User: The target is a lipoyl-binding domain-containing protein from Planctopirus.

Target sequence: MDSEQAVKTIVAPDWSTSEPMILFAWLVEVGDVVAVGDRVAEIGIQGVSRDFECPARGVVKQRLVTAGSSISAGDVLLSLSLNEDLHDSSHPMSD

Starting binder: RDELEELVRRFRNRLRRHGLPESARDDVEEMIRNIYRNGLMSFEELRRFLSTFVERFIERFRRRR

The predicted pose of the binder on its target:
Amino acid sequence: MDSEQAVKTIVAPDWSTSEPMILFAWLVEVGDVVAVGDRVAEIGIQGVSRDFECPARGVVKQRLVTAGSSISAGDVLLSLSLNEDLHDSSHPMSD
Amino acid sequence: RDELEELVRRFRNRLRRHGLPESARDDVEEMIRNIYRNGLMSFEELRRFLSTFVERFIERFRRRR
């Protein structure tokens, strides 16, 4: 069954830094299930970094930047797939 | 070269002492090597940054438990 799920690309934030940002660490691995607000990476510049929270849910499909690499706002950091076996908001609220 | 290896060893050991798994220690090593290889920081800048970074990394790891 080739039900093509939307692949969401998650891009680097625009923190308007004077230096290129660096992806310091991934906090998730390929295959991990993530929810909105889950911390997925630490990003920043020398001396100032913060957790980057995922704006979408899905399963981590690909981490497109290696830790220790510089990144610019709008660069694709990771891609997510929806879990094709899980329904969108389909966990029944047993009402 | 040898300075980088000592730096990697120092921070891997600190992570190990705080109970981080081998996969987390490997991730930090990769970051260190890539920052150095790509010239994103001088060696001294990297050393100073890592002291602060590793403390934050350990704290985040603990909170996830």

Model: All structures and outcomes here are computed predictions, with no experimental confirmation.

User: Does the binder with Ile35Val + Phe57Leu + Arg60Lys + Arg64Lys bind more tightly or more loosely than the starting design?

Model: More tightly, by prediction, so it becomes the baseline. Lys60 keeps the salt bridges to target Glu42 and Asp51 and adds packing against target Leu27. Lys64 still hydrogen-bonds to that leucine's backbone, without arginine's close approach to the positive target Arg39. Val35 touches less of the target, and position 57 stays marginal. Reduced repulsion may help, but no replacement can be credited alone.

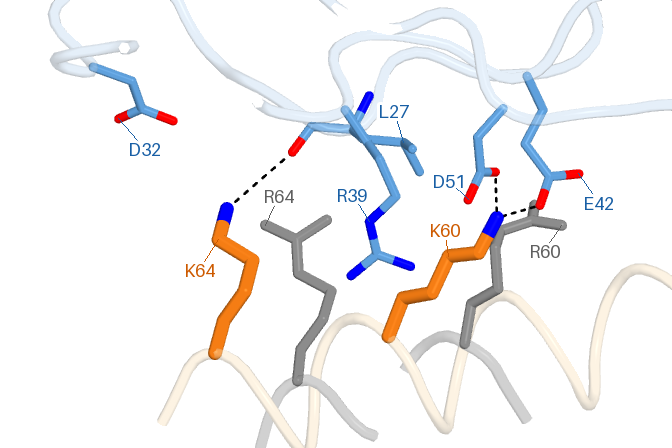
Arg60Lys + Arg64Lys near target Leu27, Arg39, Glu42 and Asp51, with old side chains gray, new ones orange and target residues blue. Only one of the repeated predictions is pictured each time, with dashes for its possible hydrogen bonds; some don't hold up in repeat predictions, and the text doesn't count them.

User: Would you expect Met31Ile to loosen the binder's hold?

Model: Yes, the predicted hold loosens greatly. Met31 lies against target Phe24, Ala67 and Gly68, whereas the isoleucine design has no reliable placement. A shorter, branched side chain may fit this patch poorly.

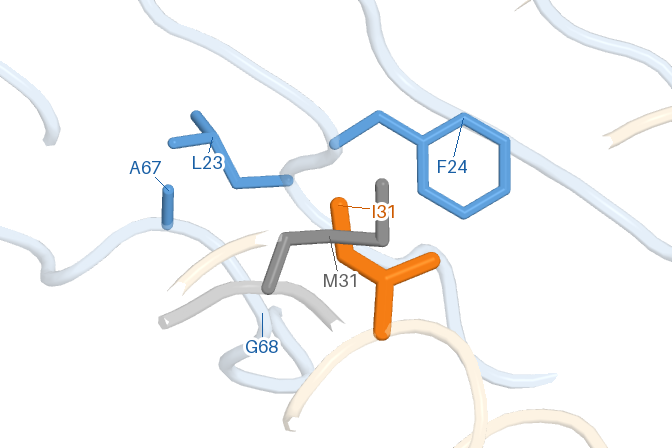
Met31Ile beside target Phe24, Ala67 and Gly68.

User: Does Glu30Arg + Phe53Leu + Arg56Tyr + Leu57Lys compromise binding?

Model: Yes, predicted binding suffers badly. In the baseline, Phe53 packs against target Phe24, Ala25 and Glu42, and Arg56 pairs with that glutamate. Giving up both ring and charge could be costly, but the new arrangement is too uncertain to show which replacement matters.

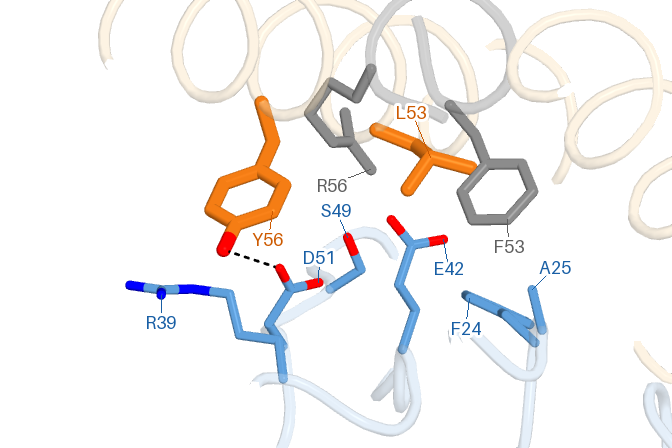
Phe53Leu + Arg56Tyr near target Phe24, Ala25, Glu42 and Ser49.

User: Is binding tighter or looser with Ser23Lys + Asp27Ser + Glu45Asp + Phe53Asn?

Model: Far looser, as modelled, with no dependable pose. The baseline's Ser23 and Glu45 hydrogen-bond to target Glu29 and Gln46, respectively, and Asp27 forms a salt bridge with target Arg63. This design alters all three and makes position 53 small and polar, so several losses may contribute.

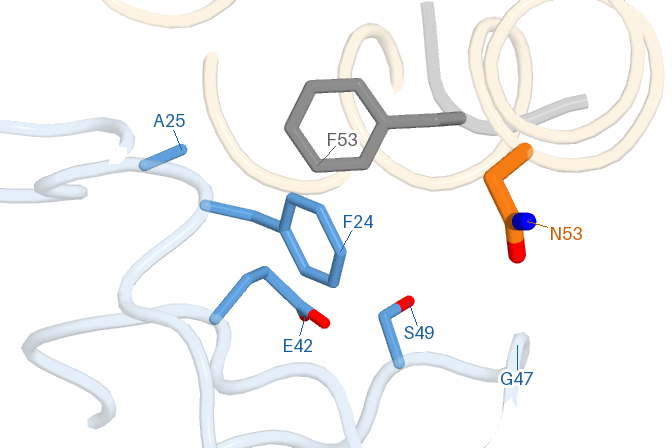
Phe53Asn beside target Phe24, Ala25 and Glu42.

User: Would Asp27Trp + Glu30Leu + Asn34Gln + Phe49Trp loosen the hold?

Model: Yes, the computed hold is much weaker. Trp27 cannot form aspartate's salt bridge. Larger residues might also disturb Asn34's hydrogen bond to the target Ala67 backbone and Phe49's fit against target Phe24, though the new contacts are unresolved.

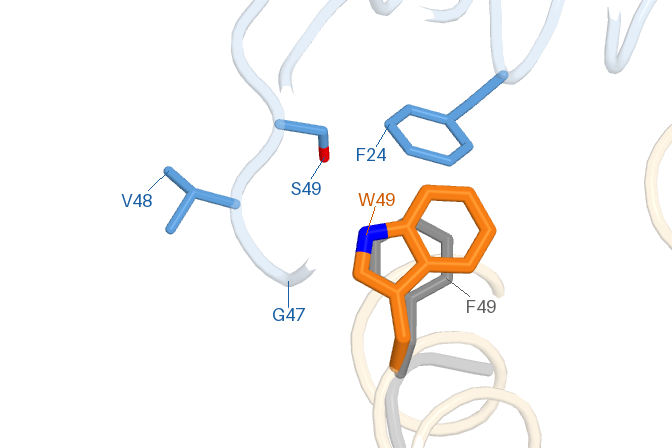
Phe49Trp laid onto the earlier design's pose, near target Phe24, Gly47 and Val48.

User: Does Lys64Met compromise binding relative to the baseline?

Model: Yes, it weakens predicted binding. Methionine rests against target Leu27 but lacks the amino group with which lysine hydrogen-bonds to that residue's backbone. The nonpolar contact apparently does not repay the loss.

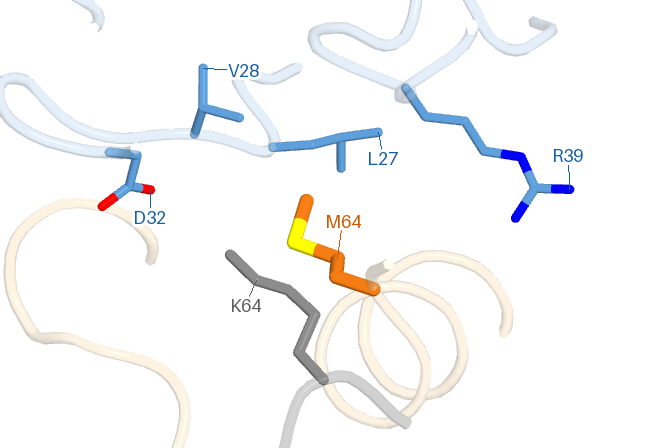
Lys64Met near target Leu27, Val28 and Asp32.

User: Does the Leu40Arg design bind more tightly or more loosely?

Model: More tightly in the prediction, and it becomes the baseline. Leu40, in a binder loop, only packs against target Ile22. Arginine keeps that contact and adds a salt bridge to target Glu19, plus hydrogen bonds to target Ser70 and the Pro20 backbone. Its hydrocarbon stem and charged tip seem to suit a nonpolar spot with a polar rim. Elsewhere, binder Val35 gains contact with target Ile22, while binder Glu45 loses its hydrogen bond to target Gln46.

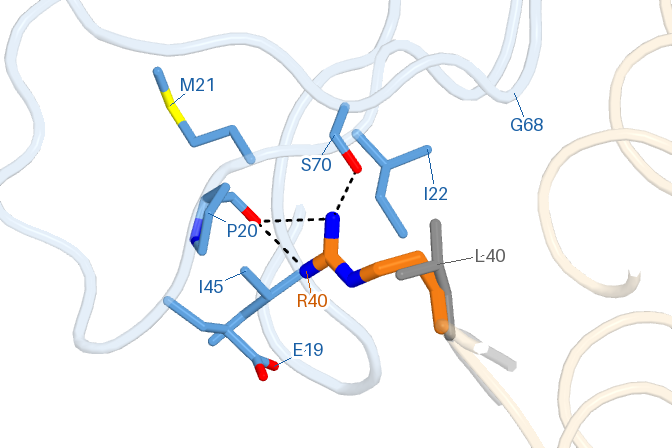
Leu40Arg among target Glu19, Pro20, Ile22 and Ser70.

User: Would you expect Met31Phe to loosen the hold?

Model: Yes, the modelled hold loosens. The ring still meets target Phe24, Ala67 and Gly68, and binder Leu57 gains contact with target Ala25. However, binder Val35 loses target Ile22, and binder Met41 loses target Phe24 and Gln46. The rigid ring may fit at its neighbours' expense.

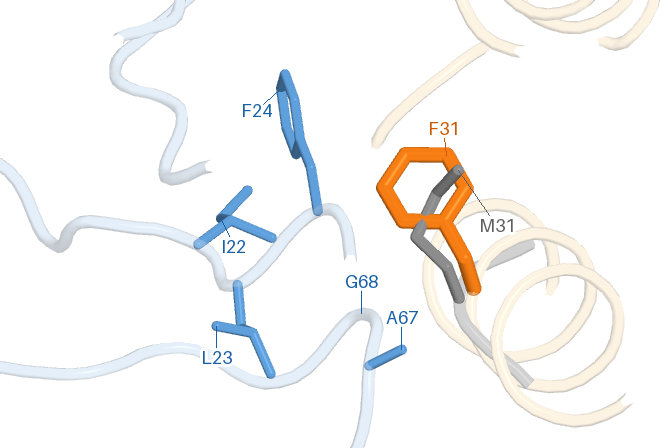
Met31Phe near target Ile22, Phe24, Ala67 and Gly68.

User: Does Phe53Lys compromise binding?

Model: Yes, severely, according to the prediction. Lysine gains a salt bridge to target Glu42 and a hydrogen bond to target Ser49, but gives up the ring's packing against target Phe24 and Ala25. Covering that hydrophobic surface appears to be worth more than the added polar bonds.

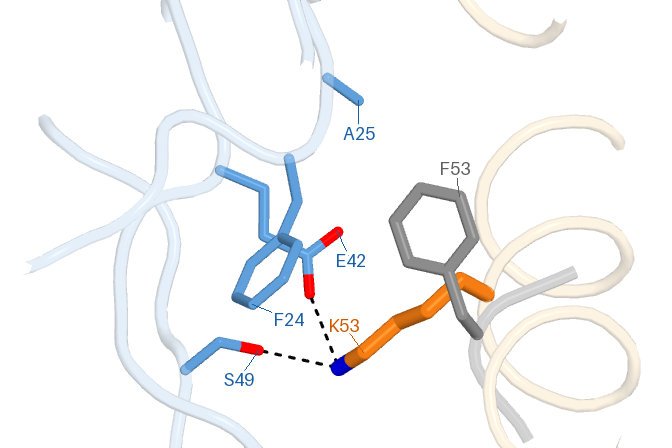
Phe53Lys beside target Phe24, Ala25, Glu42 and Ser49.

User: Is binding tighter or looser with Glu30Ala?

Model: Tighter, as computed, and this design is the new baseline. Glu30 lies against target Thr66, while alanine only grazes target Thr66 and Ala67. A backbone hydrogen bond appears between binder Met31 and target Ala67, suggesting that the small, helix-friendly residue lets the helix settle better.

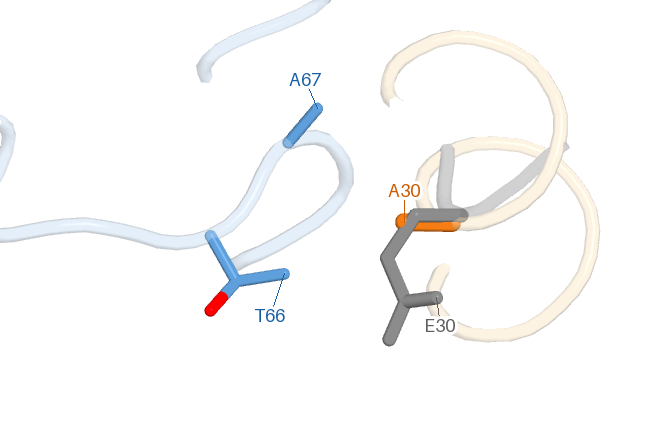
Glu30Ala beside target Thr66 and Ala67.

User: Would Glu5Asp loosen the hold?

Model: No, the predicted hold is about the same, and the baseline keeps Glu5. Neither residue makes lasting target contact from the binder's first helix. Binder Arg56 gains a hydrogen bond to target Ser49, while binder Met31 loses its backbone bond, so that bond alone may not explain alanine's advantage at position 30.

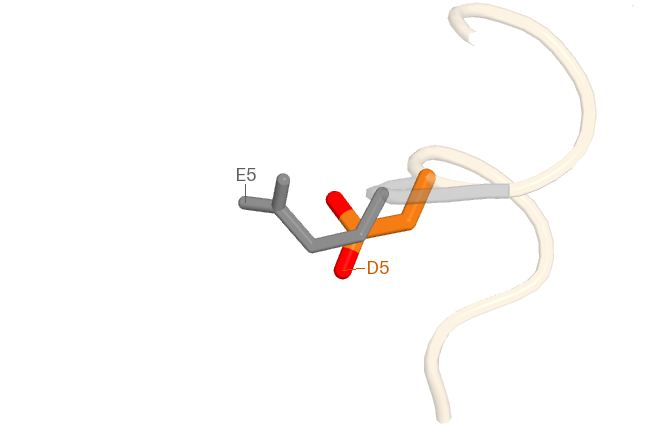
Glu5Asp, with no target residue close enough to draw.

User: Does Ser23Ala + Ala30Glu + Glu45Asn + Lys64Arg compromise binding?

Model: Yes, computed binding falls sharply. Ala23 lacks the hydroxyl that bonds to target Glu29, Glu30 reverses a favorable replacement, and Arg64 could restore repulsion with target Arg39. Without a trustworthy pose, these remain possibilities.

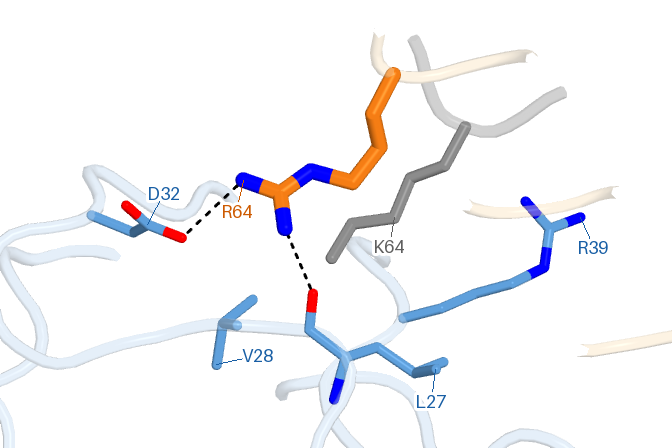
Lys64Arg near target Leu27, Asp32 and Arg39.

User: Does Ser23Lys + Asn34Leu + Arg56Phe + Lys64Tyr make binding tighter or looser?

Model: Much looser, by prediction. The original residues make polar bonds to target Glu29, Ala67, Glu42 and Leu27, respectively. The binder now sits differently, and none of the new residues keeps steady contact. Together, those bonds may help set its orientation.

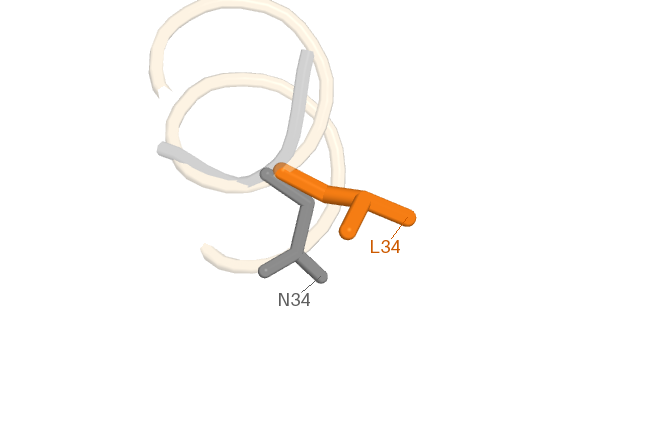
Asn34Leu, with the old binder laid onto the new pose and no target residue close enough to draw.

User: Would you expect Asp27Asn to loosen the hold?

Model: Yes, it is expected to loosen greatly. Asparagine is similar in size but neutral, so the salt bridge to target Arg63 gives way to glancing contacts with target Trp26, Arg63 and Ala67. Binder Met31 also loses its backbone bond. The negative charge appears to be what matters here.

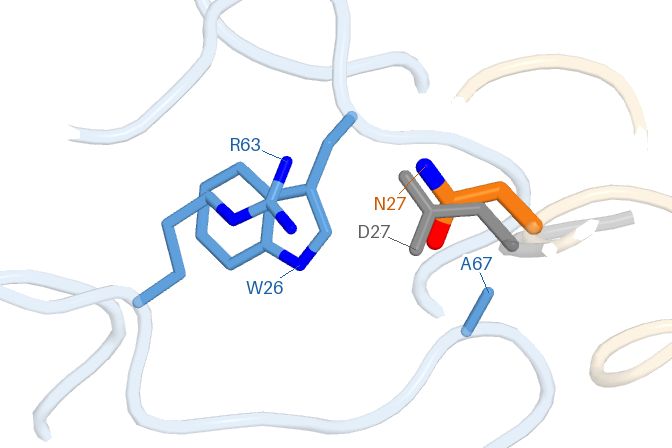
Asp27Asn beside target Trp26, Arg63 and Ala67.

User: Does Asp27Pro + Asn34Gln + Met41Gln + Lys64Tyr compromise binding?

Model: Yes, modelled binding is far weaker, and the placement is uncertain. Proline removes the charge at position 27 and may distort the helix. The other replacements put at risk the bonds from Asn34 and Lys64 to the target backbone, and Met41's packing against target Phe24 and Gln46.

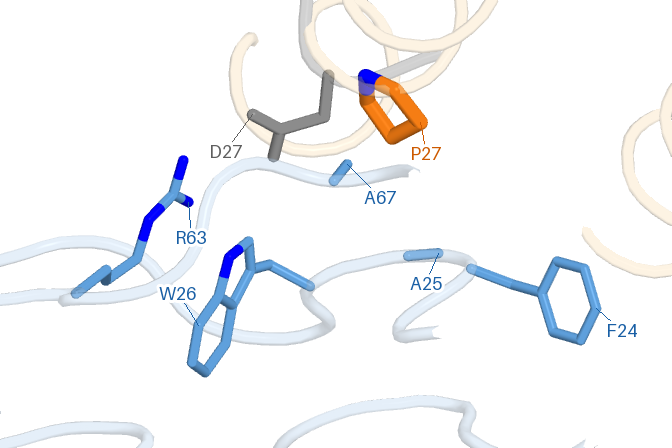
Asp27Pro laid onto the earlier design's pose, near target Trp26, Arg63 and Ala67.

User: Is binding tighter or looser with Phe49Arg?

Model: Far looser in the prediction, with no convincing bound arrangement. Phe49 packs against target Phe24, and a charged side chain is probably a poor substitute beside that nonpolar ring.

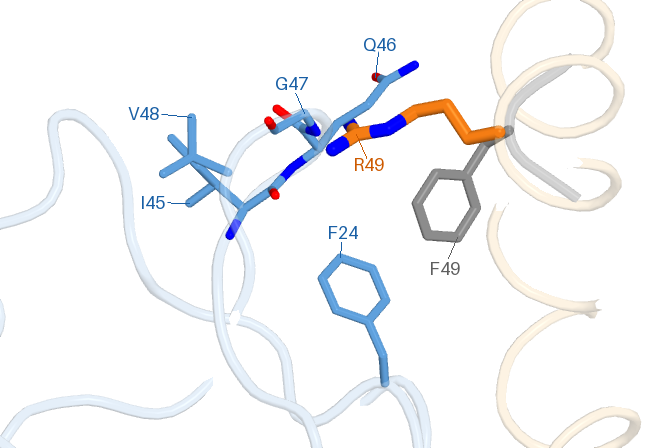
Phe49Arg laid onto the earlier design's pose, near target Phe24, Ile45 and Gln46.

User: Which design is best overall, and what does this target want?

Model: The best carries Glu30Ala + Ile35Val + Leu40Arg + Phe57Leu + Arg60Lys + Arg64Lys and is predicted to bind far better than the start, with a confidently modelled interface.

Final sequence: RDELEELVRRFRNRLRRHGLPESARDDVEAMIRNVYRNGRMSFEELRRFLSTFVERLIEKFRRKR

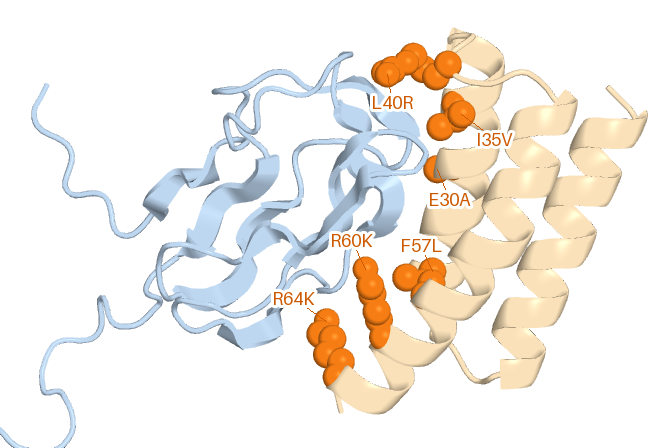
The final complex, with the target pale blue, the binder pale orange and side chains that differ from the start as orange spheres.

The predictions favor hydrophobic cover around target Phe24, supplied by binder Phe49, Phe53, Met41 and a flexible Met31, with Val35 against target Ile22. Around this centre they favor complementary charges: binder Asp27 for target Arg63, Arg40 for target Glu19, Arg56 for target Glu42, and Lys60 for target Glu42 and Asp51. Binder Ser23, Asn34 and Lys64 add hydrogen bonds, and a small alanine suits position 30. Support for positions 23, 34, 35, 41, 56 and 60 rests only on contacts and combined replacements.

The predictions argue against a positive charge at binder positions 49 or 53, isoleucine or phenylalanine at 31, a neutral residue at 27, and methionine at 64.